# A nanobody against a bacterial toxin-antitoxin translational repressor

A helical surface that mixes leucines and a phenylalanine with charged and polar side chains poses a chemical problem: a binder has to cover the oily patches without stranding their neighbours away from water. The target here, the cytotoxic translational repressor of a bacterial toxin-antitoxin stability system, presented such a site.

Target sequence: MSYEVKIKKKVARRLKKLPVNVQKLLFLLIEDLKADGPIQKSWSNFSPLGDDIFHCHLNYRYVACWTHRQGEIEIEVYYVGSREKAPY

Starting nanobody (VHH): QLQLVESGGGLVQAGGSLRLSCTASGSYPSMGWFRQGPGKEREFVASILLLIGTTYYADSVKGRFTISRDNAKNTLYLQMNSLKSEDTAVYYCAAETFTKDGGETMHWGKGTRVTVSS

All structures and binding effects described here were computed, not measured. Residues are numbered sequentially along each chain, not by an antibody scheme. Each trial was made on and compared with the template, the best design up to that point, and replacements were carried forward only where stated.

## The binder loops around target Phe27 and Val20

Trial 1 combined Y28W, P29L and K100A. Binder Tyr28 had grazed target Phe27, Pro29 had rested on target Lys24, Phe27 and Leu28, and Lys100 had hydrogen-bonded to target Ser42 and lain against Trp43. Predicted binding was far weaker. The variant could not be placed reliably on the target, and no single replacement could be blamed.

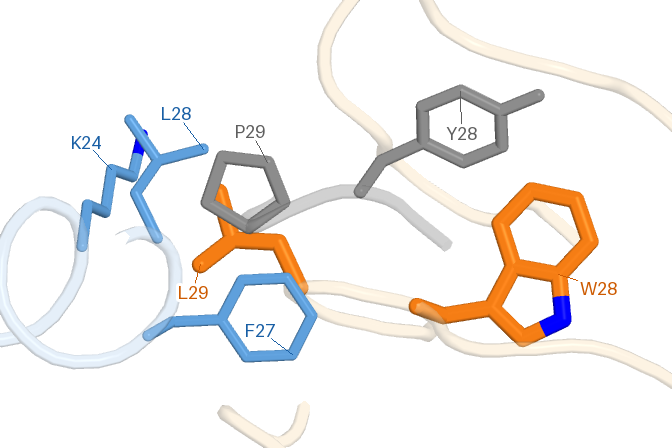
P29L and Y28W beside target Lys24, Phe27 and Leu28, with old side chains gray, new ones orange and target residues blue. These views use one predicted model apiece and draw its polar contacts as dashes; the text goes by what most predictions agree on, which may be fewer bonds.

Trial 2 made Y56L, where the tyrosine had just reached target Val20. Computed binding went down. Leucine found no lasting contact, although binder Thr54 gained a hydrogen bond to target Gln23. The ring may have contributed more than its light contact suggested.

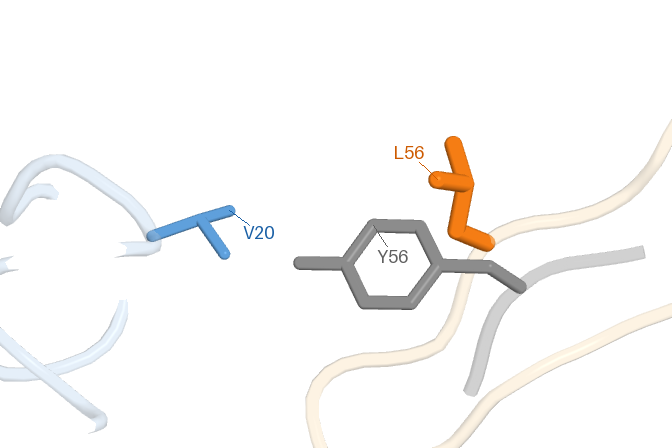
Y56L beside target Val20.

Trial 3 brought together S27I, I52R and F98Q. Binder Ser27 had sat against target Phe27, Ile52 against target Leu15 and Lys16, and Phe98 against target Lys24, Leu25 and Leu28. Predicted affinity decreased sharply, and no dependable binding arrangement emerged. Arginine near a lysine and glutamine among leucines were both plausible liabilities, but neither was tested alone.

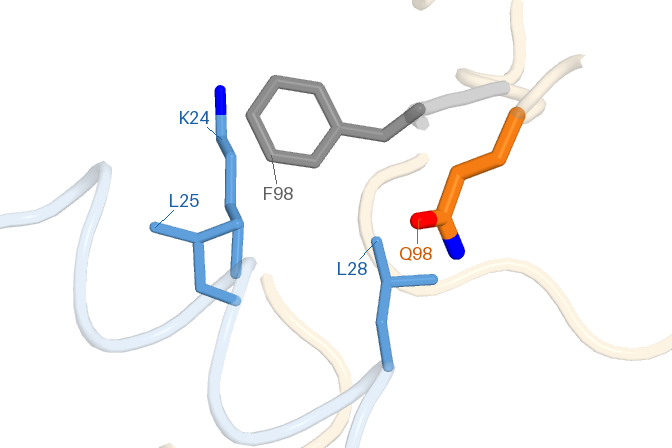
F98Q laid onto the template's pose, with target Lys24, Leu25 and Leu28.

In trial 4, the replacements were Y28V, L50Y and L51T. Binder Tyr28 had skimmed target Phe27 and Leu50 had pressed on it, while Leu51 had nestled among target Leu15, Gln23, Leu26 and Phe27. The modelled interaction got much weaker, leaving the binder's position uncertain. Threonine may have filled that largely hydrophobic patch poorly, though the other replacements could also have mattered.

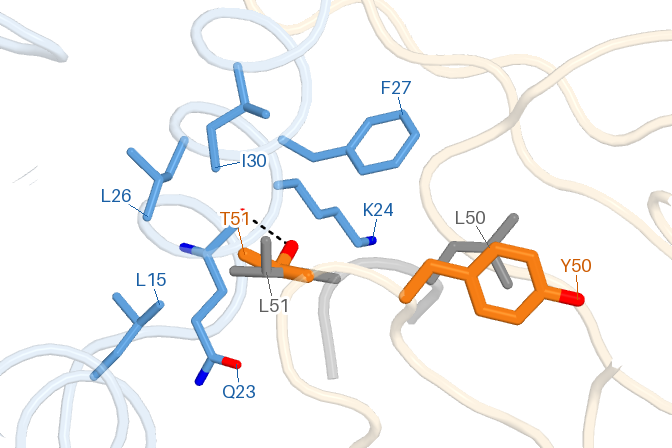
L51T and L50Y with target Leu15, Gln23, Lys24, Leu26, Phe27 and Ile30.

## From target Gln23 across to Trp43

Trial 5 tested T54Q at a threonine that had lightly touched target Lys16 and Gln23. Predicted binding was essentially unchanged. Glutamine made the same glancing contacts, consistent with a position on the rim of the interface.

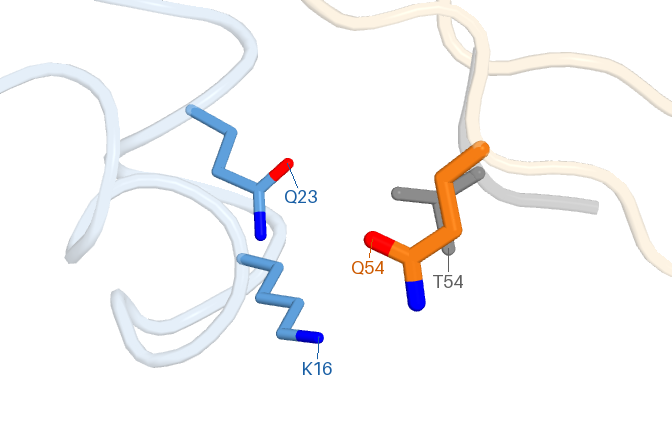
T54Q beside target Lys16 and Gln23.

Trial 6 combined S30W, L51K and K100V. Binder Ser30 had brushed target Lys24, Leu51 had occupied the patch around target Leu26, and Lys100 had met target Ser42 and Trp43. Computed binding went down steeply, and the complex had no trustworthy geometry. Burying a charge at position 51 was one possible cause, inseparable here from the other changes.

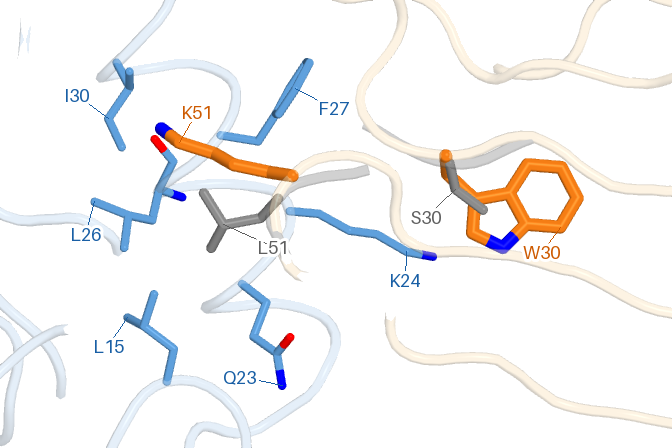
L51K and S30W laid onto the template's pose, with target Leu15, Gln23, Lys24, Leu26, Phe27 and Ile30.

Trial 7 made I52T, where isoleucine had leaned on target Leu15 and Lys16. Predicted affinity increased, and the variant became the template. Threonine kept both contacts and added a hydrogen bond to target Gln23. Its branched shape probably preserved the fit while its hydroxyl offered the target's amide a partner.

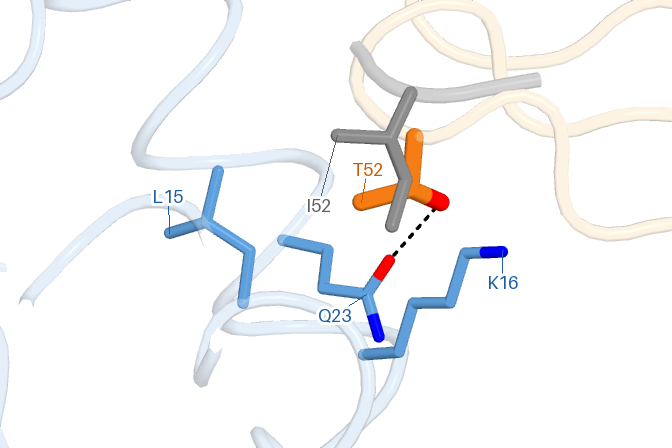
I52T with target Leu15, Lys16 and Gln23.

Trial 8 introduced K100R. The lysine had lain against target Ser42 and Trp43, hydrogen-bonding to the serine. Computed binding stayed about level. Arginine kept the packing but exchanged the hydrogen bond for a salt bridge with target Asp32, possibly an even trade.

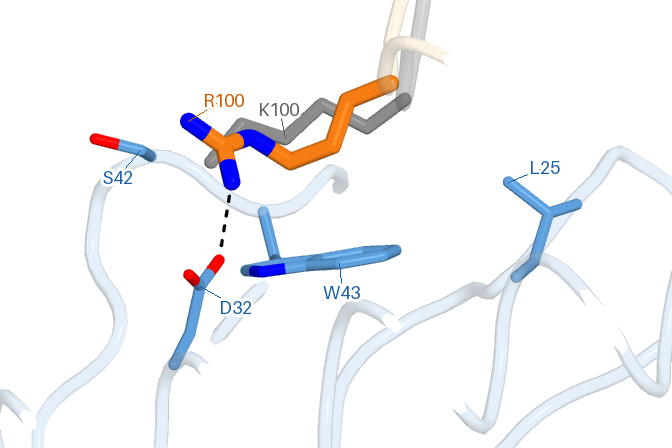
K100R with target Leu25, Asp32, Ser42 and Trp43.

## The helix face around target Lys24

Trial 9 made L49M at a leucine that had covered target Val20 and Lys24. The replacement was predicted to weaken binding. Methionine reached the same residues, but binder Pro29 lost contact with target Leu28, suggesting that the longer side chain had nudged the neighbouring loop.

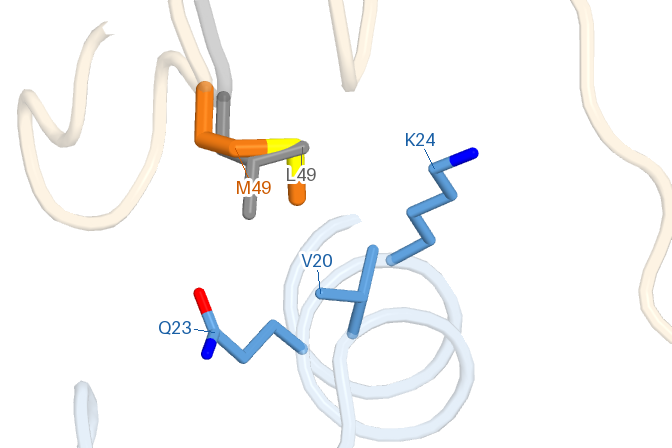
L49M with target Val20, Gln23 and Lys24.

Trial 10 tested P29Y, where proline had rested on target Lys24, Phe27 and Leu28. Predicted binding was much weaker. Tyrosine retained Lys24 and Phe27 but not Leu28. Binder Leu49 also parted from target Val20, binder Leu50 left target Phe27, and Thr52 lost its hydrogen bond. The large ring probably wedged the surfaces apart.

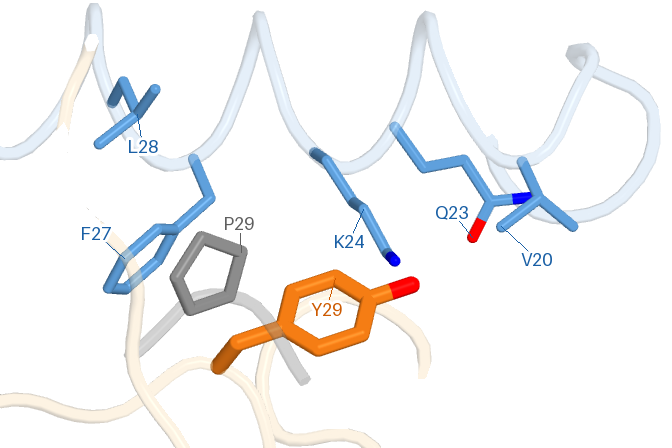
P29Y with target Val20, Gln23, Lys24, Phe27 and Leu28.

Trial 11 joined Y56V, E96W and E104W. Binder Tyr56 had grazed target Val20, Glu96 had packed against target Lys24 in a salt bridge, and Glu104 had just touched that lysine. Predicted affinity decreased greatly, with no reliable placement of the binder. Lost charge pairing, added bulk and removal of the tyrosine could each have contributed.

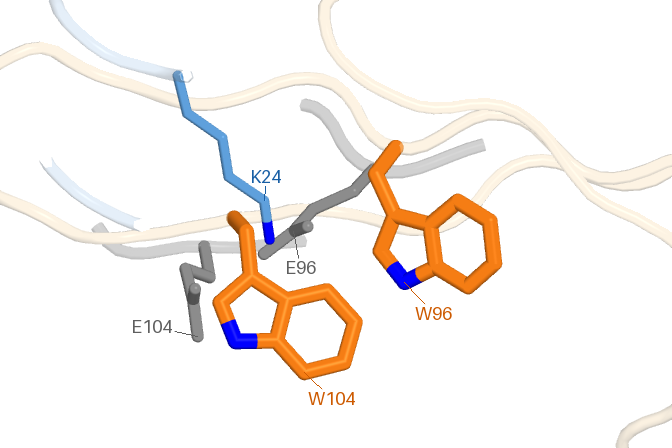
E96W and E104W beside target Lys24.

Trial 12 made L49N at the leucine lying over target Val20 and Lys24. The modelled interaction got far weaker. Asparagine gave up that packing for a hydrogen bond to target Gln23. Binder Pro29 lost target Lys24 and Leu28, and binder Leu50 lost target Phe27. Meanwhile, binder Lys100 gained a hydrogen bond to the backbone of target Ser42, and Glu104 a salt bridge with target Lys24. These polar gains apparently could not repay the lost hydrophobic cover.

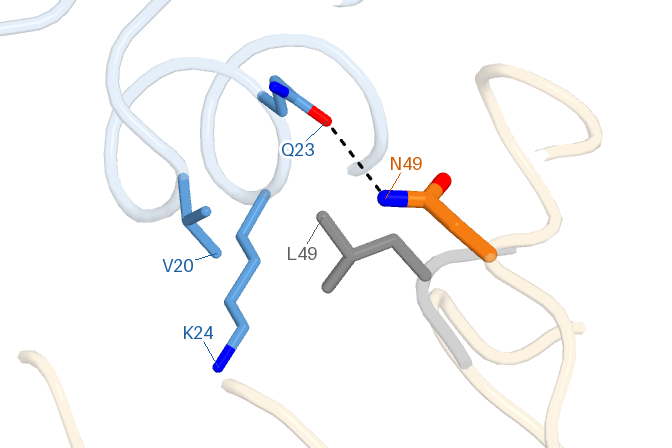
L49N with target Val20, Gln23 and Lys24.

Trial 13 tested L49I at the same contact with target Val20 and Lys24. Predicted affinity held roughly steady. Isoleucine only brushed those residues and target Gln23. Taken with methionine and asparagine, this suggested that a branched hydrocarbon side chain mattered more than the exact contacts.

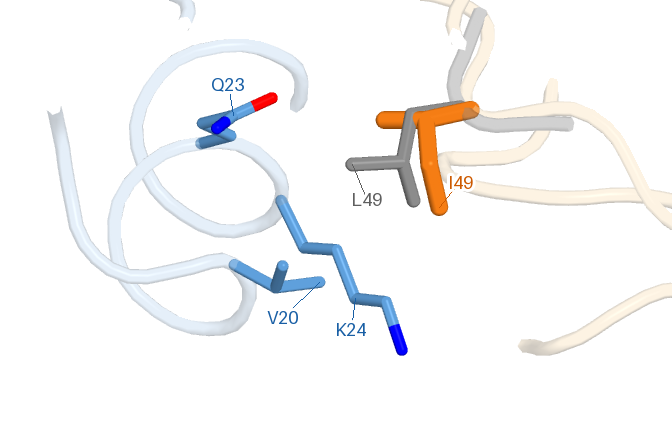
L49I with target Val20, Gln23 and Lys24.

Trial 14 combined P29A, L50V and F98I. Binder Pro29 had contacted target Lys24, Phe27 and Leu28, Leu50 had met target Phe27, and Phe98 had covered target Lys24, Leu25 and Leu28. Computed binding went up, and all three replacements entered the template. Val50 and Ile98 kept their predecessors' partners, while Ala29 lost target Leu28 and binder Leu51 lost target Gln23. Smaller side chains may have seated more easily, but the contacts did not explain the gain, and no replacement could be credited alone.

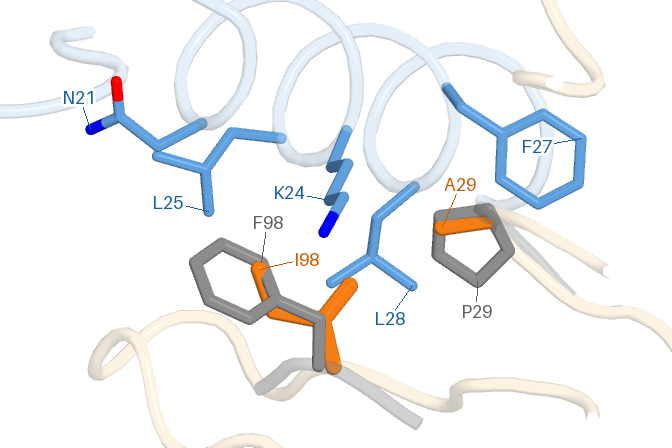
F98I and P29A with target Asn21, Lys24, Leu25, Phe27 and Leu28.

## The CDR3 loop at target Asp32, Trp43 and Lys24

Trial 15 made K100R on this template, where the lysine had formed a salt bridge with target Asp32, hydrogen-bonded to Ser42 and lain against Ser42 and Trp43. Predicted binding was stronger, and Arg100 was carried forward. Arginine kept the bridge and the packing without the hydrogen bond. Its broad, flat charged group may have suited the aspartate and tryptophan, though the contacts alone did not explain the gain. The neutral result in trial 8 suggested that the benefit depended on the surrounding binder residues.

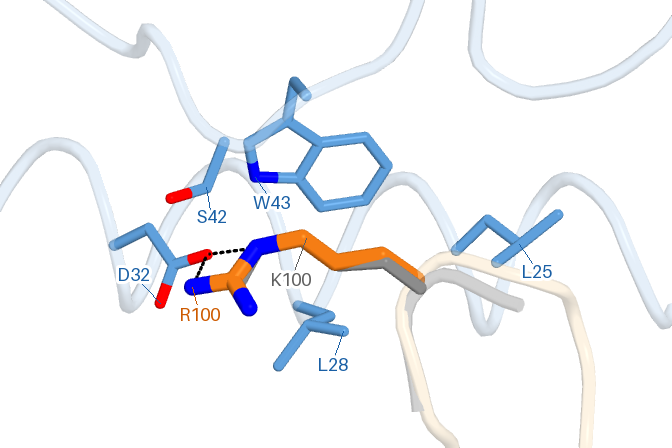
K100R with target Leu25, Leu28, Asp32, Ser42 and Trp43.

Trial 16 tested R100Y at the arginine that had paired with target Asp32 and rested on Ser42 and Trp43. Predicted affinity decreased. Tyrosine preserved the packing but could not form the salt bridge, the likely source of the loss.

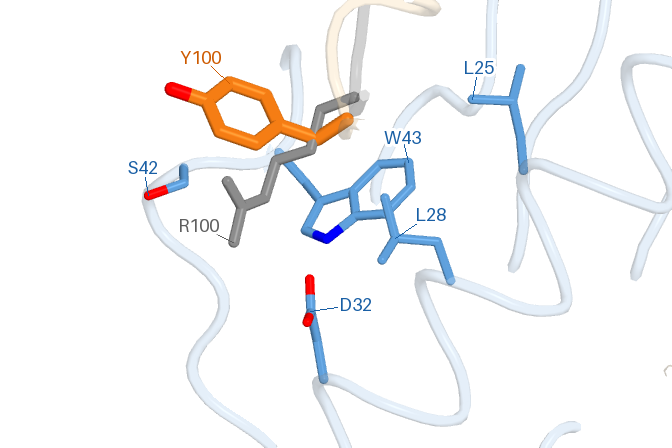
R100Y with target Leu25, Leu28, Asp32, Ser42 and Trp43.

Trial 17 made E104T, where the glutamate had by then formed a salt bridge with target Lys24. The modelled interaction stayed much the same. Threonine had no persistent target contact, and binder Ala29 lost target Phe27. The bridge was perhaps dispensable because binder Glu96 also paired with that lysine.

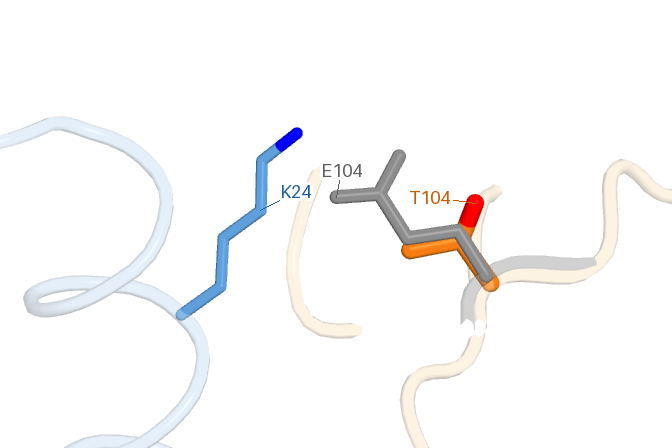
E104T beside target Lys24.

Trial 18 introduced R100P at the arginine contacting target Asp32, Ser42 and Trp43. Computed binding went down. Proline lay against target Leu28 and Trp43, with no bridge to Asp32. Binder Leu51 regained target Gln23, but Ala29 lost target Phe27 and Glu104 lost its salt bridge. The missing charge probably mattered, and proline may also have reshaped the loop.

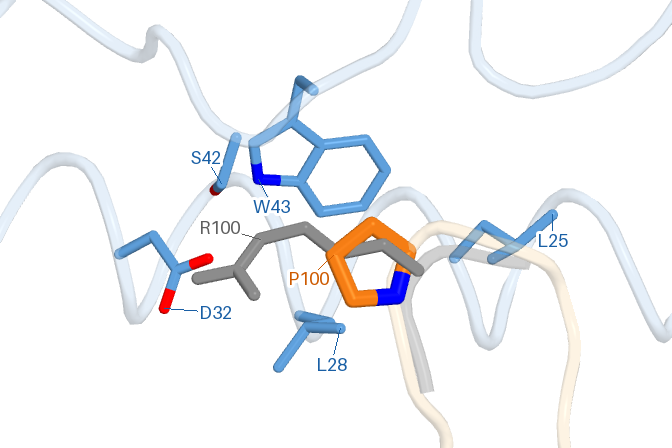
R100P with target Leu25, Leu28, Asp32, Ser42 and Trp43.

## The whole interface

The best design came from trial 15 and carried P29A, L50V, I52T, F98I and K100R. Its predicted binding was far stronger than the starting nanobody's, and its interface was modelled with confidence.

Final sequence: QLQLVESGGGLVQAGGSLRLSCTASGSYASMGWFRQGPGKEREFVASILVLTGTTYYADSVKGRFTISRDNAKNTLYLQMNSLKSEDTAVYYCAAETITRDGGETMHWGKGTRVTVSS

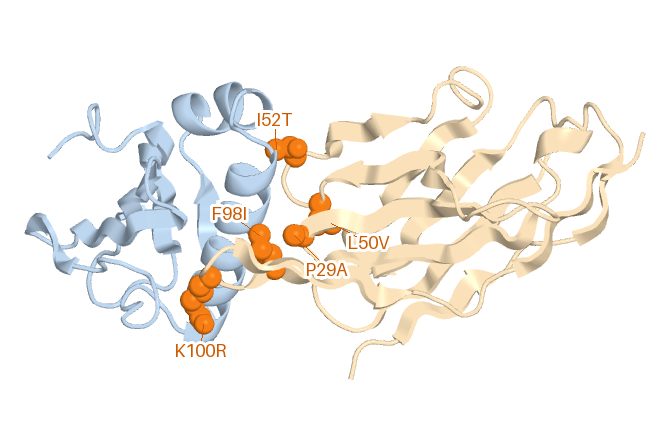
The final complex, with the target pale blue, the binder pale orange and side chains that differ from the start as orange spheres.

The predictions favored compact hydrophobic side chains over the target's helices: binder Ala29 and Val50 at target Phe27, Ile98 at target Leu25 and Leu28, and leucine or isoleucine at position 49 near target Val20. Binder Leu51 remained against target Leu15, Leu26 and Phe27, though it was never varied alone.

Around that core, they favored matched polar partners: binder Thr52 for target Gln23, and a positive residue at 100, arginine in the final setting, for target Asp32 beside Trp43. Binder Glu96 paired with target Lys24 and binder Ser27 with target Glu31, neither tested separately, while positions 54 and 104 each tolerated a replacement. The changes to avoid, by these predictions, were a bulky ring at 29, methionine or asparagine at 49, leucine in place of Tyr56, and loss of the charge at 100.